# Minibinder variants against the inhibitor I9 domain of SBT4.10

The target was the inhibitor I9 domain of the subtilisin-like protease SBT4.10 from Arabidopsis thaliana. Its site comprised a strand surface bearing several aromatic side chains, the neighbouring loops and the end of a helix.

Target sequence: VYVVYMGSLPSQPDYKPTSDHISILQQVTGESSMEGRLVRSYKKSFNGFSARLTESERKRVAEMEGVVSVFPSKKYKLH

Starting binder, 91 residues in three helices: QAIKAYAAYAFDVAAEGSIPSEKEKKELKNFLMNFFREILADMEDNKARSLKKAREAGDKKEIRAVYDEFREVKMEISPIFADAIERIMNQ

In silico complex, binder last:
């Protein structure tokens, strides 16, 4: 799981953070469904989301315009 | 932009993808500390704007949701930055 930071929340009243987050995920995964991929879409205090990505997909997300940084999440339990 | 590329390098070093010099370790630590502070400052600003809107609307559930999200994200990213710094400095 990775956390994707997208910088400041835009102040525009028509900004839809979750739509942007889904669009990014669809572009890098090639999948139409976000089930099993999108973990959290933040929209109030943080402009960003957490998602299940491969390392290759993470690298692609990190290069996209509007993405500032991508952080590895601490997921320690595997069972 | 330069921040984006340097942040990517810092996390790559923390994941042992690159080997830093001792000078780079200190620079990367300082960068990550400052970057984390910038993210928190950005989150405080976003929170203040979201709270203003929620209070003007009289929406107590939204006020709580704004604080809950702030806490959730801070709790998520704080250990990520602390662990990255530790991994960089212990190489």
């Amino acid at each position: 799981v990775y956390v994707v930071y997208m910088g400041s929340l835009p102040s525009q009243p028509d900004y839809k953070p979750t739509s942007d987050h889904i669009s990014i995920l669809q572009q890098v995964t090639g999948e139409s469904s976000m089930e099993g991929r999108l973990v959290r879409s933040y929209k109030k205090s943080f402009n960003g989301f957490s998602a299940r990505l491969t390392e290759s997909e993470r690298k692609r997300v990190a290069e996209m315009e509007g993405v500032v940084s991508v952080f590895p999440s601490k997921k320690y339990k595997l069972h | 932009q330069a921040i984006k590329a340097y942040a990517a390098y810092a996390f790559d070093v923390a994941a042992e993808g690159s080997i830093p010099s001792e000078k780079e370790k200190k620079e990367l630590k300082n960068f990550l500390m400052n970057f984390f502070r910038e993210i928190l400052a950005d989150m405080e600003d976003n929170k203040a704007r979201s709270l203003k809107k929620a209070r003007e609307a009289g929406d107590k559930k939204e006020i709580r949701a704004v604080y809950d999200e702030f806490r959730e994200v801070k709790m998520e990213i704080s250990p990520i930055f602390a662990d990255a710094i530790e991994r960089i400095m212990n190489q």

All structures were computed, and whether a mutation helped or hurt binding was predicted, never measured. Each trial was made from, and compared with, the best design so far, called the parent sequence.

Trial 1. Valine was put in place of binder Asp42, a helix 2 residue that hydrogen-bonded to target Tyr5 and Ser8. The mutation was expected to help slightly and entered the parent sequence. Valine lost both bonds but still lay against Ser8, suggesting that they had not repaid the cost of partly burying a charge.

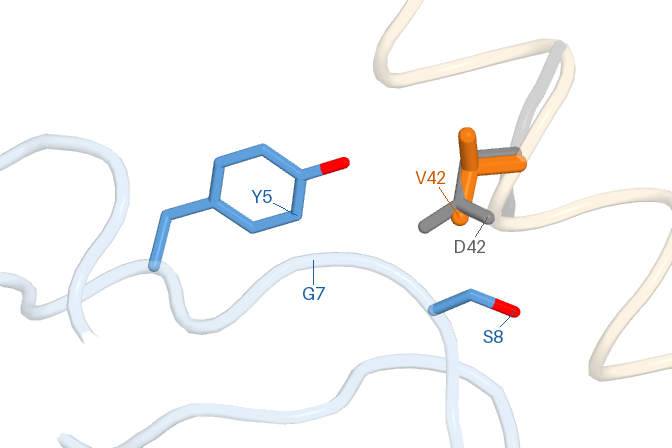
Valine (orange) in place of binder Asp42 (gray), with target Tyr5, Gly7 and Ser8 (blue). Each close-up shows one of several predicted models, with close polar atoms joined by dashes; some don't hold up in repeat predictions, and the text doesn't count them.

Trial 2. The binder received leucine in place of Phe11, which rested on target Phe71 and Pro72, and tryptophan in place of Val42, which touched target Ser8. Together they were expected to hurt, and neither was kept. Leucine reached only Phe71, tryptophan gained no partner beyond Ser8, and binder Asn46 lost its hydrogen bond to target Leu9. Either reduced aromatic packing or crowding by tryptophan could have been responsible.

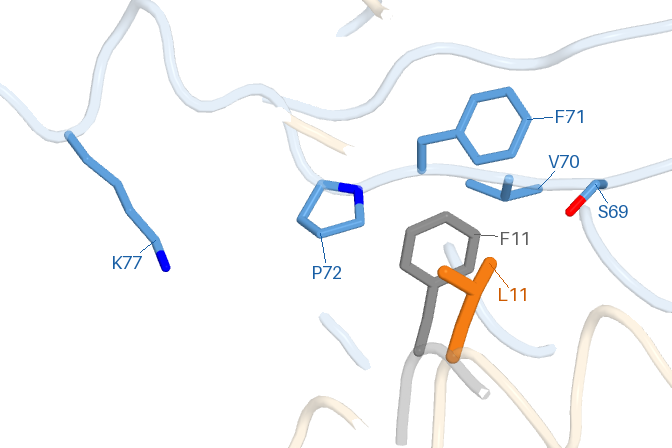
Leucine in place of binder Phe11, near target Phe71 and Pro72.

Trial 3. Leucine went in place of binder Ile77, which contacted target Phe71 from helix 3. No appreciable change was expected, so the parent sequence stood. Leucine touched target Phe46 as well as Phe71, but the two similarly hydrophobic isomers apparently served about equally well.

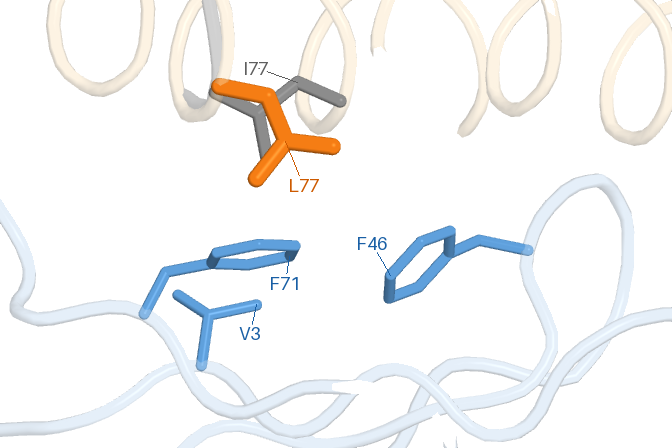
Leucine in place of binder Ile77, with target Val3, Phe46 and Phe71.

Trial 4. Asparagine was tried in place of Glu16, a binder loop residue with no persistent target contact. This was expected neither to help nor to hurt and was set aside. Asparagine also stayed clear of the target, which probably explained why removing the charge mattered little.

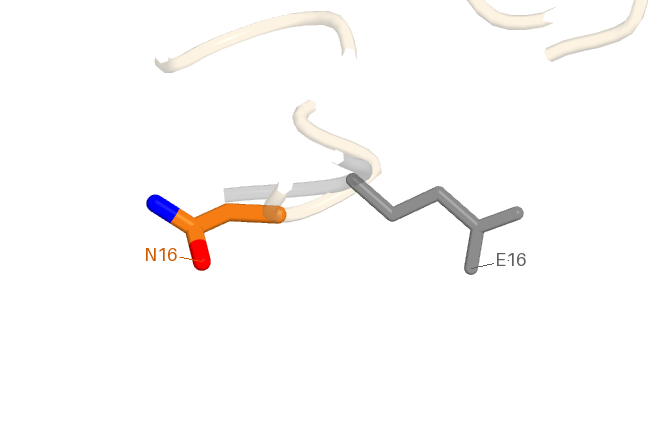
Asparagine in place of binder Glu16, with no target residue near enough to show.

Trial 5. Helix 3 took tryptophan in place of Val66 and phenylalanine in place of Asp83. Val66 had lain against target Lys44 and made a backbone hydrogen bond to Ser45, while Asp83 had no regular target partner. The pair was expected to hurt and was dropped. Tryptophan touched Lys44 and Ser45 and bonded to the Lys44 backbone, and phenylalanine reached target Tyr76. However, binder Met43 lost target Phe46, and binder Asn46 lost target Leu9. The added bulk may have displaced helix 2, although neither mutation was tested alone.

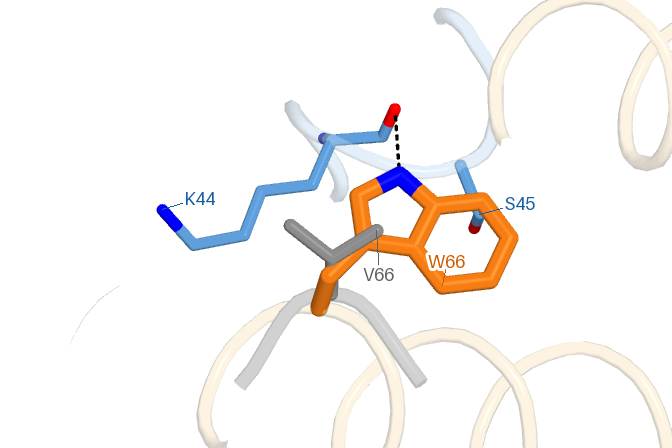
Tryptophan in place of binder Val66, with target Lys44 and Ser45.

Trial 6. This variant carried valine in place of binder Glu69 and leucine in place of Val73. Glu69 had touched target Tyr42 and Lys44 and hydrogen-bonded to the backbone from Lys43 through Phe46; Val73 had rested on target Tyr42 and Phe46. The mutations were expected to hurt, leaving the parent sequence unchanged. Leucine kept both aromatic partners, whereas valine only grazed target Ser45. Loss of a carboxylate suited to gathering a loop's backbone amides was the likelier cause, though leucine could have contributed.

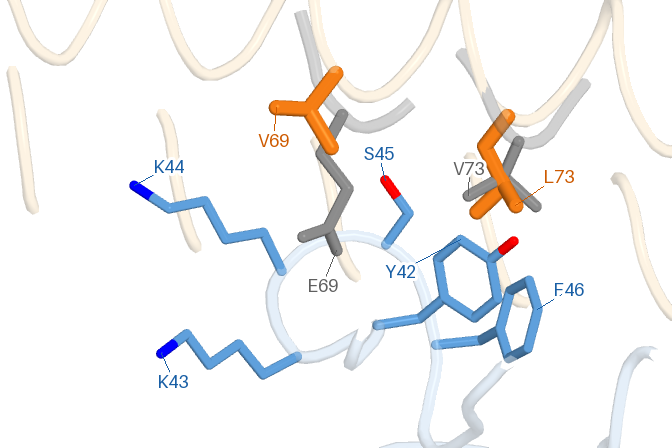
Valine in place of binder Glu69 and leucine in place of Val73, with target Tyr42 through Phe46.

Trial 7. Phenylalanine alone was put in place of binder Val66, the neighbour of target Lys44 and Ser45. It was expected to hurt and was not retained. The new residue preserved valine's contacts, and a few others formed elsewhere, but binder Ser50 lost its bond to the Lys44 backbone and binder Glu76 left target Val3. Together with trial 5, this suggested limited room for a ring beside the loop.

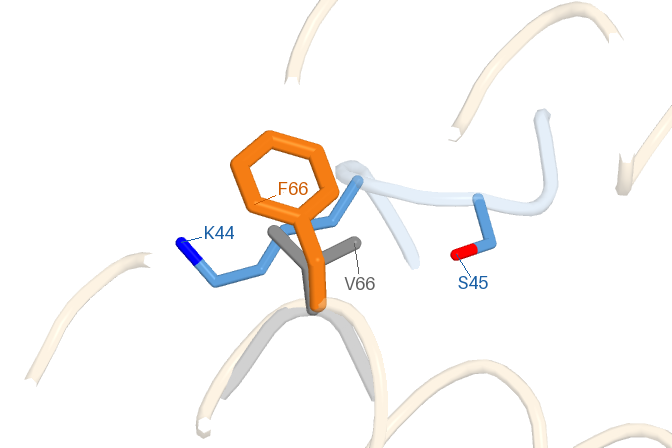
Phenylalanine in place of binder Val66, with target Lys44 and Ser45.

Trial 8. Valine in place of binder Ala7 was combined with serine in place of Arg87. The old residues had only brushed target Ser69 and Lys77, respectively. Little difference was expected, and neither mutation was carried forward. Valine settled against Ser69 and serine hydrogen-bonded to target Lys75, but these peripheral contacts seemed to bring no net benefit.

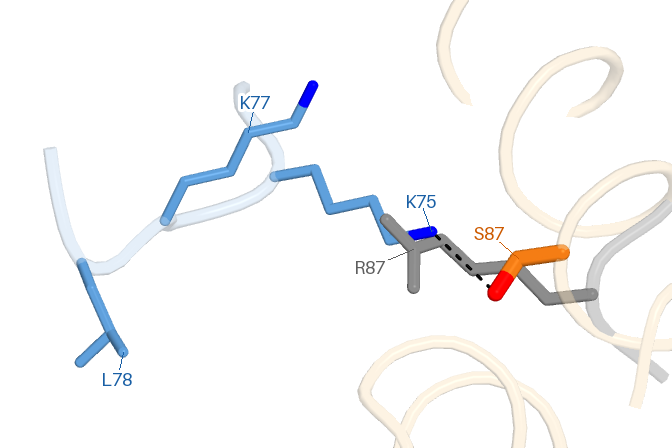
Serine in place of binder Arg87, with target Lys75, Lys77 and Leu78.

Trial 9. Proline went in place of binder Met75, a helix 3 residue without lasting target contact. The expected effect was neutral, and methionine stayed. Proline made no steady contact either. Binder Asn46 and Val66 lost their bonds to target Ser45, while new ones formed to target Ser8 and Glu63. These shifts may have offset each other, though proline generally strains a helix.

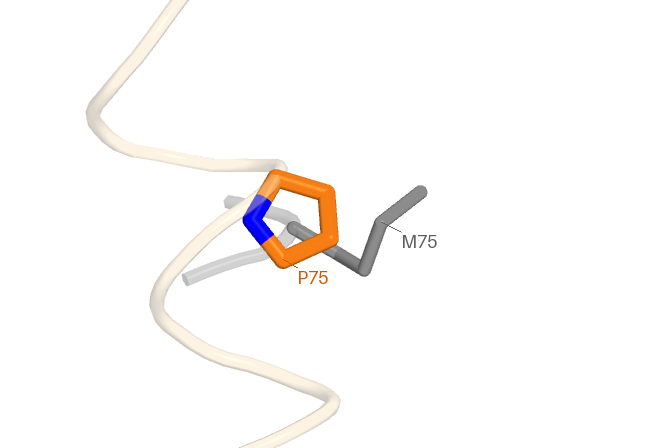
Proline in place of binder Met75, with no target residue near enough to show.

Trial 10. The binder was given valine in place of Asn46, which hydrogen-bonded to the backbones of target Leu9 and Ser45, and leucine in place of Phe81, which leaned on target Phe71. This combination was expected to hurt greatly and was discarded. The binder could no longer be placed reliably on the target, so its new contacts were unknown. Valine cannot reproduce an amide's bridge between two loops, and leucine offers less surface than a ring; either loss, or both, might have been decisive.

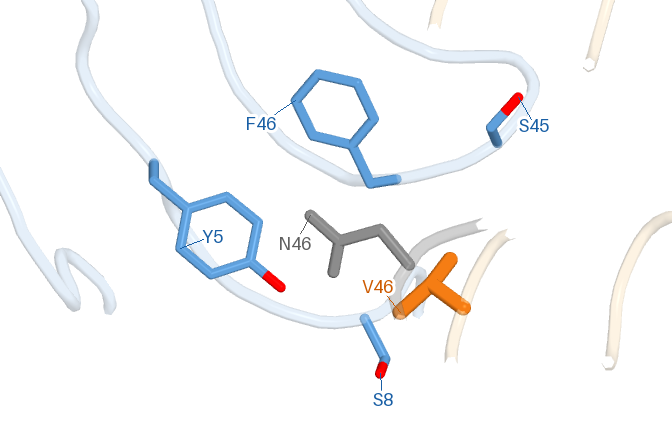
Valine in place of binder Asn46, with the old binder overlaid on the new pose beside target Tyr5, Ser8, Ser45 and Phe46.

Trial 11. Methionine in place of binder Lys47 accompanied leucine in place of Glu76. Lys47 had skimmed target Lys44 and Ser45, while Glu76 touched target Val3 and hydrogen-bonded to Tyr42. The two were expected to help slightly, and both joined the parent sequence. Methionine's contacts remained faint, leucine kept Val3, and binder Glu72 now bonded to Tyr42. A nonpolar neighbour for Val3 or less positive charge near Lys44 could have accounted for the gain.

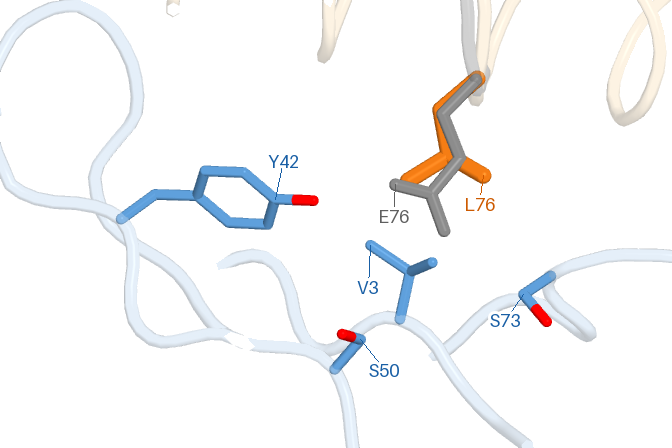
Leucine in place of binder Glu76, with target Val3, Tyr42, Ser50 and Ser73.

Trial 12. Asparagine was put in place of binder Phe35, which covered target Tyr5, Val68 and Ser69, and valine in place of Leu76, which touched target Val3. Binding was expected to stay about level, and the parent sequence was retained. Asparagine had no stable target contact, and valine only just reached target Val3 and Tyr42. The contacts did not explain why losing this packing cost so little.

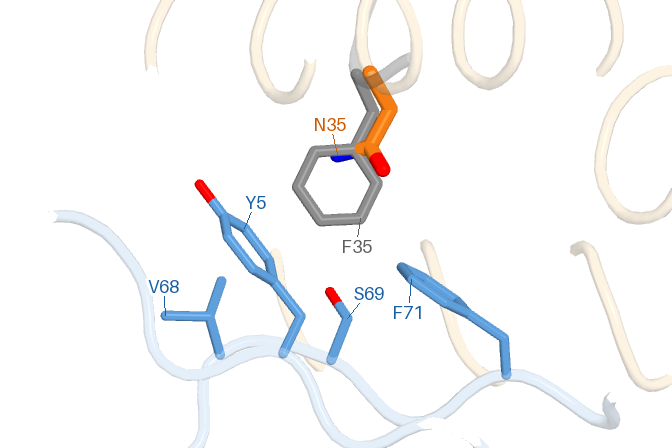
Asparagine in place of binder Phe35, with target Tyr5, Val68, Ser69 and Phe71.

Trial 13. Tyrosine in place of binder Phe35 was paired with leucine in place of Ile77. Phe35 had lain over target Tyr5, Val68 and Ser69, and Ile77 against target Phe71. The pair was expected to help and was adopted. Tyrosine hydrogen-bonded to Ser69 and touched Phe71, while leucine spanned target Phe46 and Phe71. Because leucine alone had been neutral in trial 3, tyrosine's hydroxyl was the likelier contributor, although that trial used an earlier parent sequence.

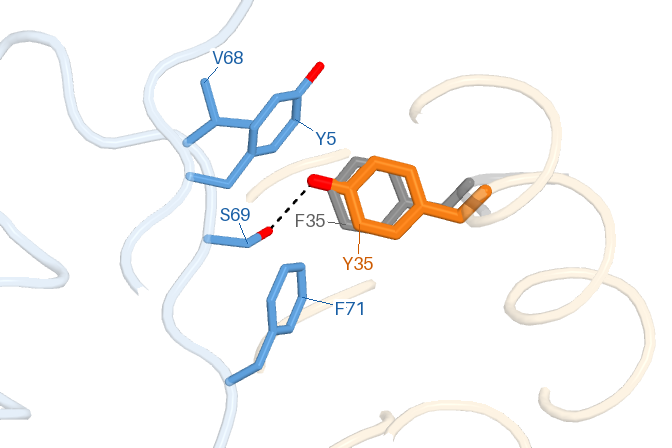
Tyrosine in place of binder Phe35, with target Tyr5, Val68, Ser69 and Phe71.

Trial 14. The binder took serine in place of Gln1, at its amino terminus, and glycine in place of Asp83, in helix 3. Neither old residue had consistently touched the target. These mutations were expected to help, and both were kept. The new residues also lacked steady target partners, so the contacts left the gain unexplained.

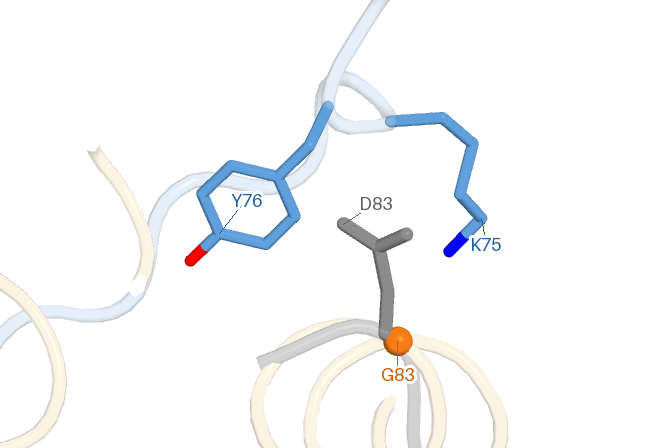
Glycine in place of binder Asp83, with target Lys75 and Tyr76.

The best design was that of trial 14, carrying Ser1, Tyr35, Val42, Met47, Leu76, Leu77 and Gly83. Relative to the start, these mutations together were expected to help greatly.

Final sequence: SAIKAYAAYAFDVAAEGSIPSEKEKKELKNFLMNYFREILAVMEDNMARSLKKAREAGDKKEIRAVYDEFREVKMLLSPIFAGAIERIMNQ

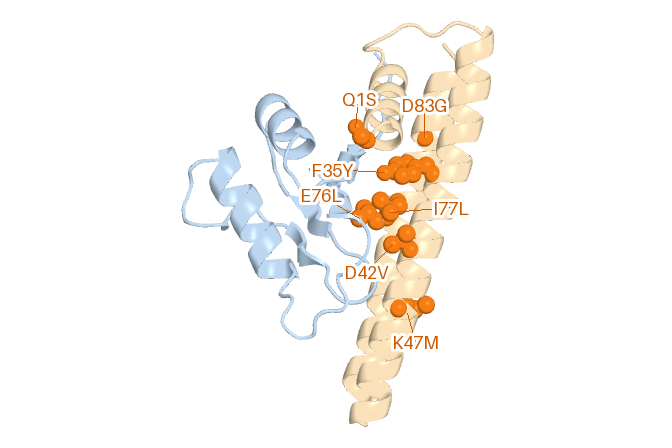
The final complex, with the target pale blue, the binder pale orange and side chains that differ from the start as orange spheres.

The predictions favored a binder that met the target's loops with polar side chains: glutamate at 69 for the backbone of target Lys43 through Phe46, and asparagine at 46 to bridge target Leu9 and Ser45. Around target Phe71 they favored aromatic and aliphatic packing from binder Phe11, Tyr35, Ile39, Leu77 and Phe81, with Tyr35 also bonding to target Ser69. Compact valines suited binder positions 42 and 66, and leucine at 76 was compatible with target Val3. The predictions argued against large rings at binder position 66. On the evidence of paired mutations only, they also argued against tryptophan at 42, valine at 46 or 69, and leucine at 11 or 81.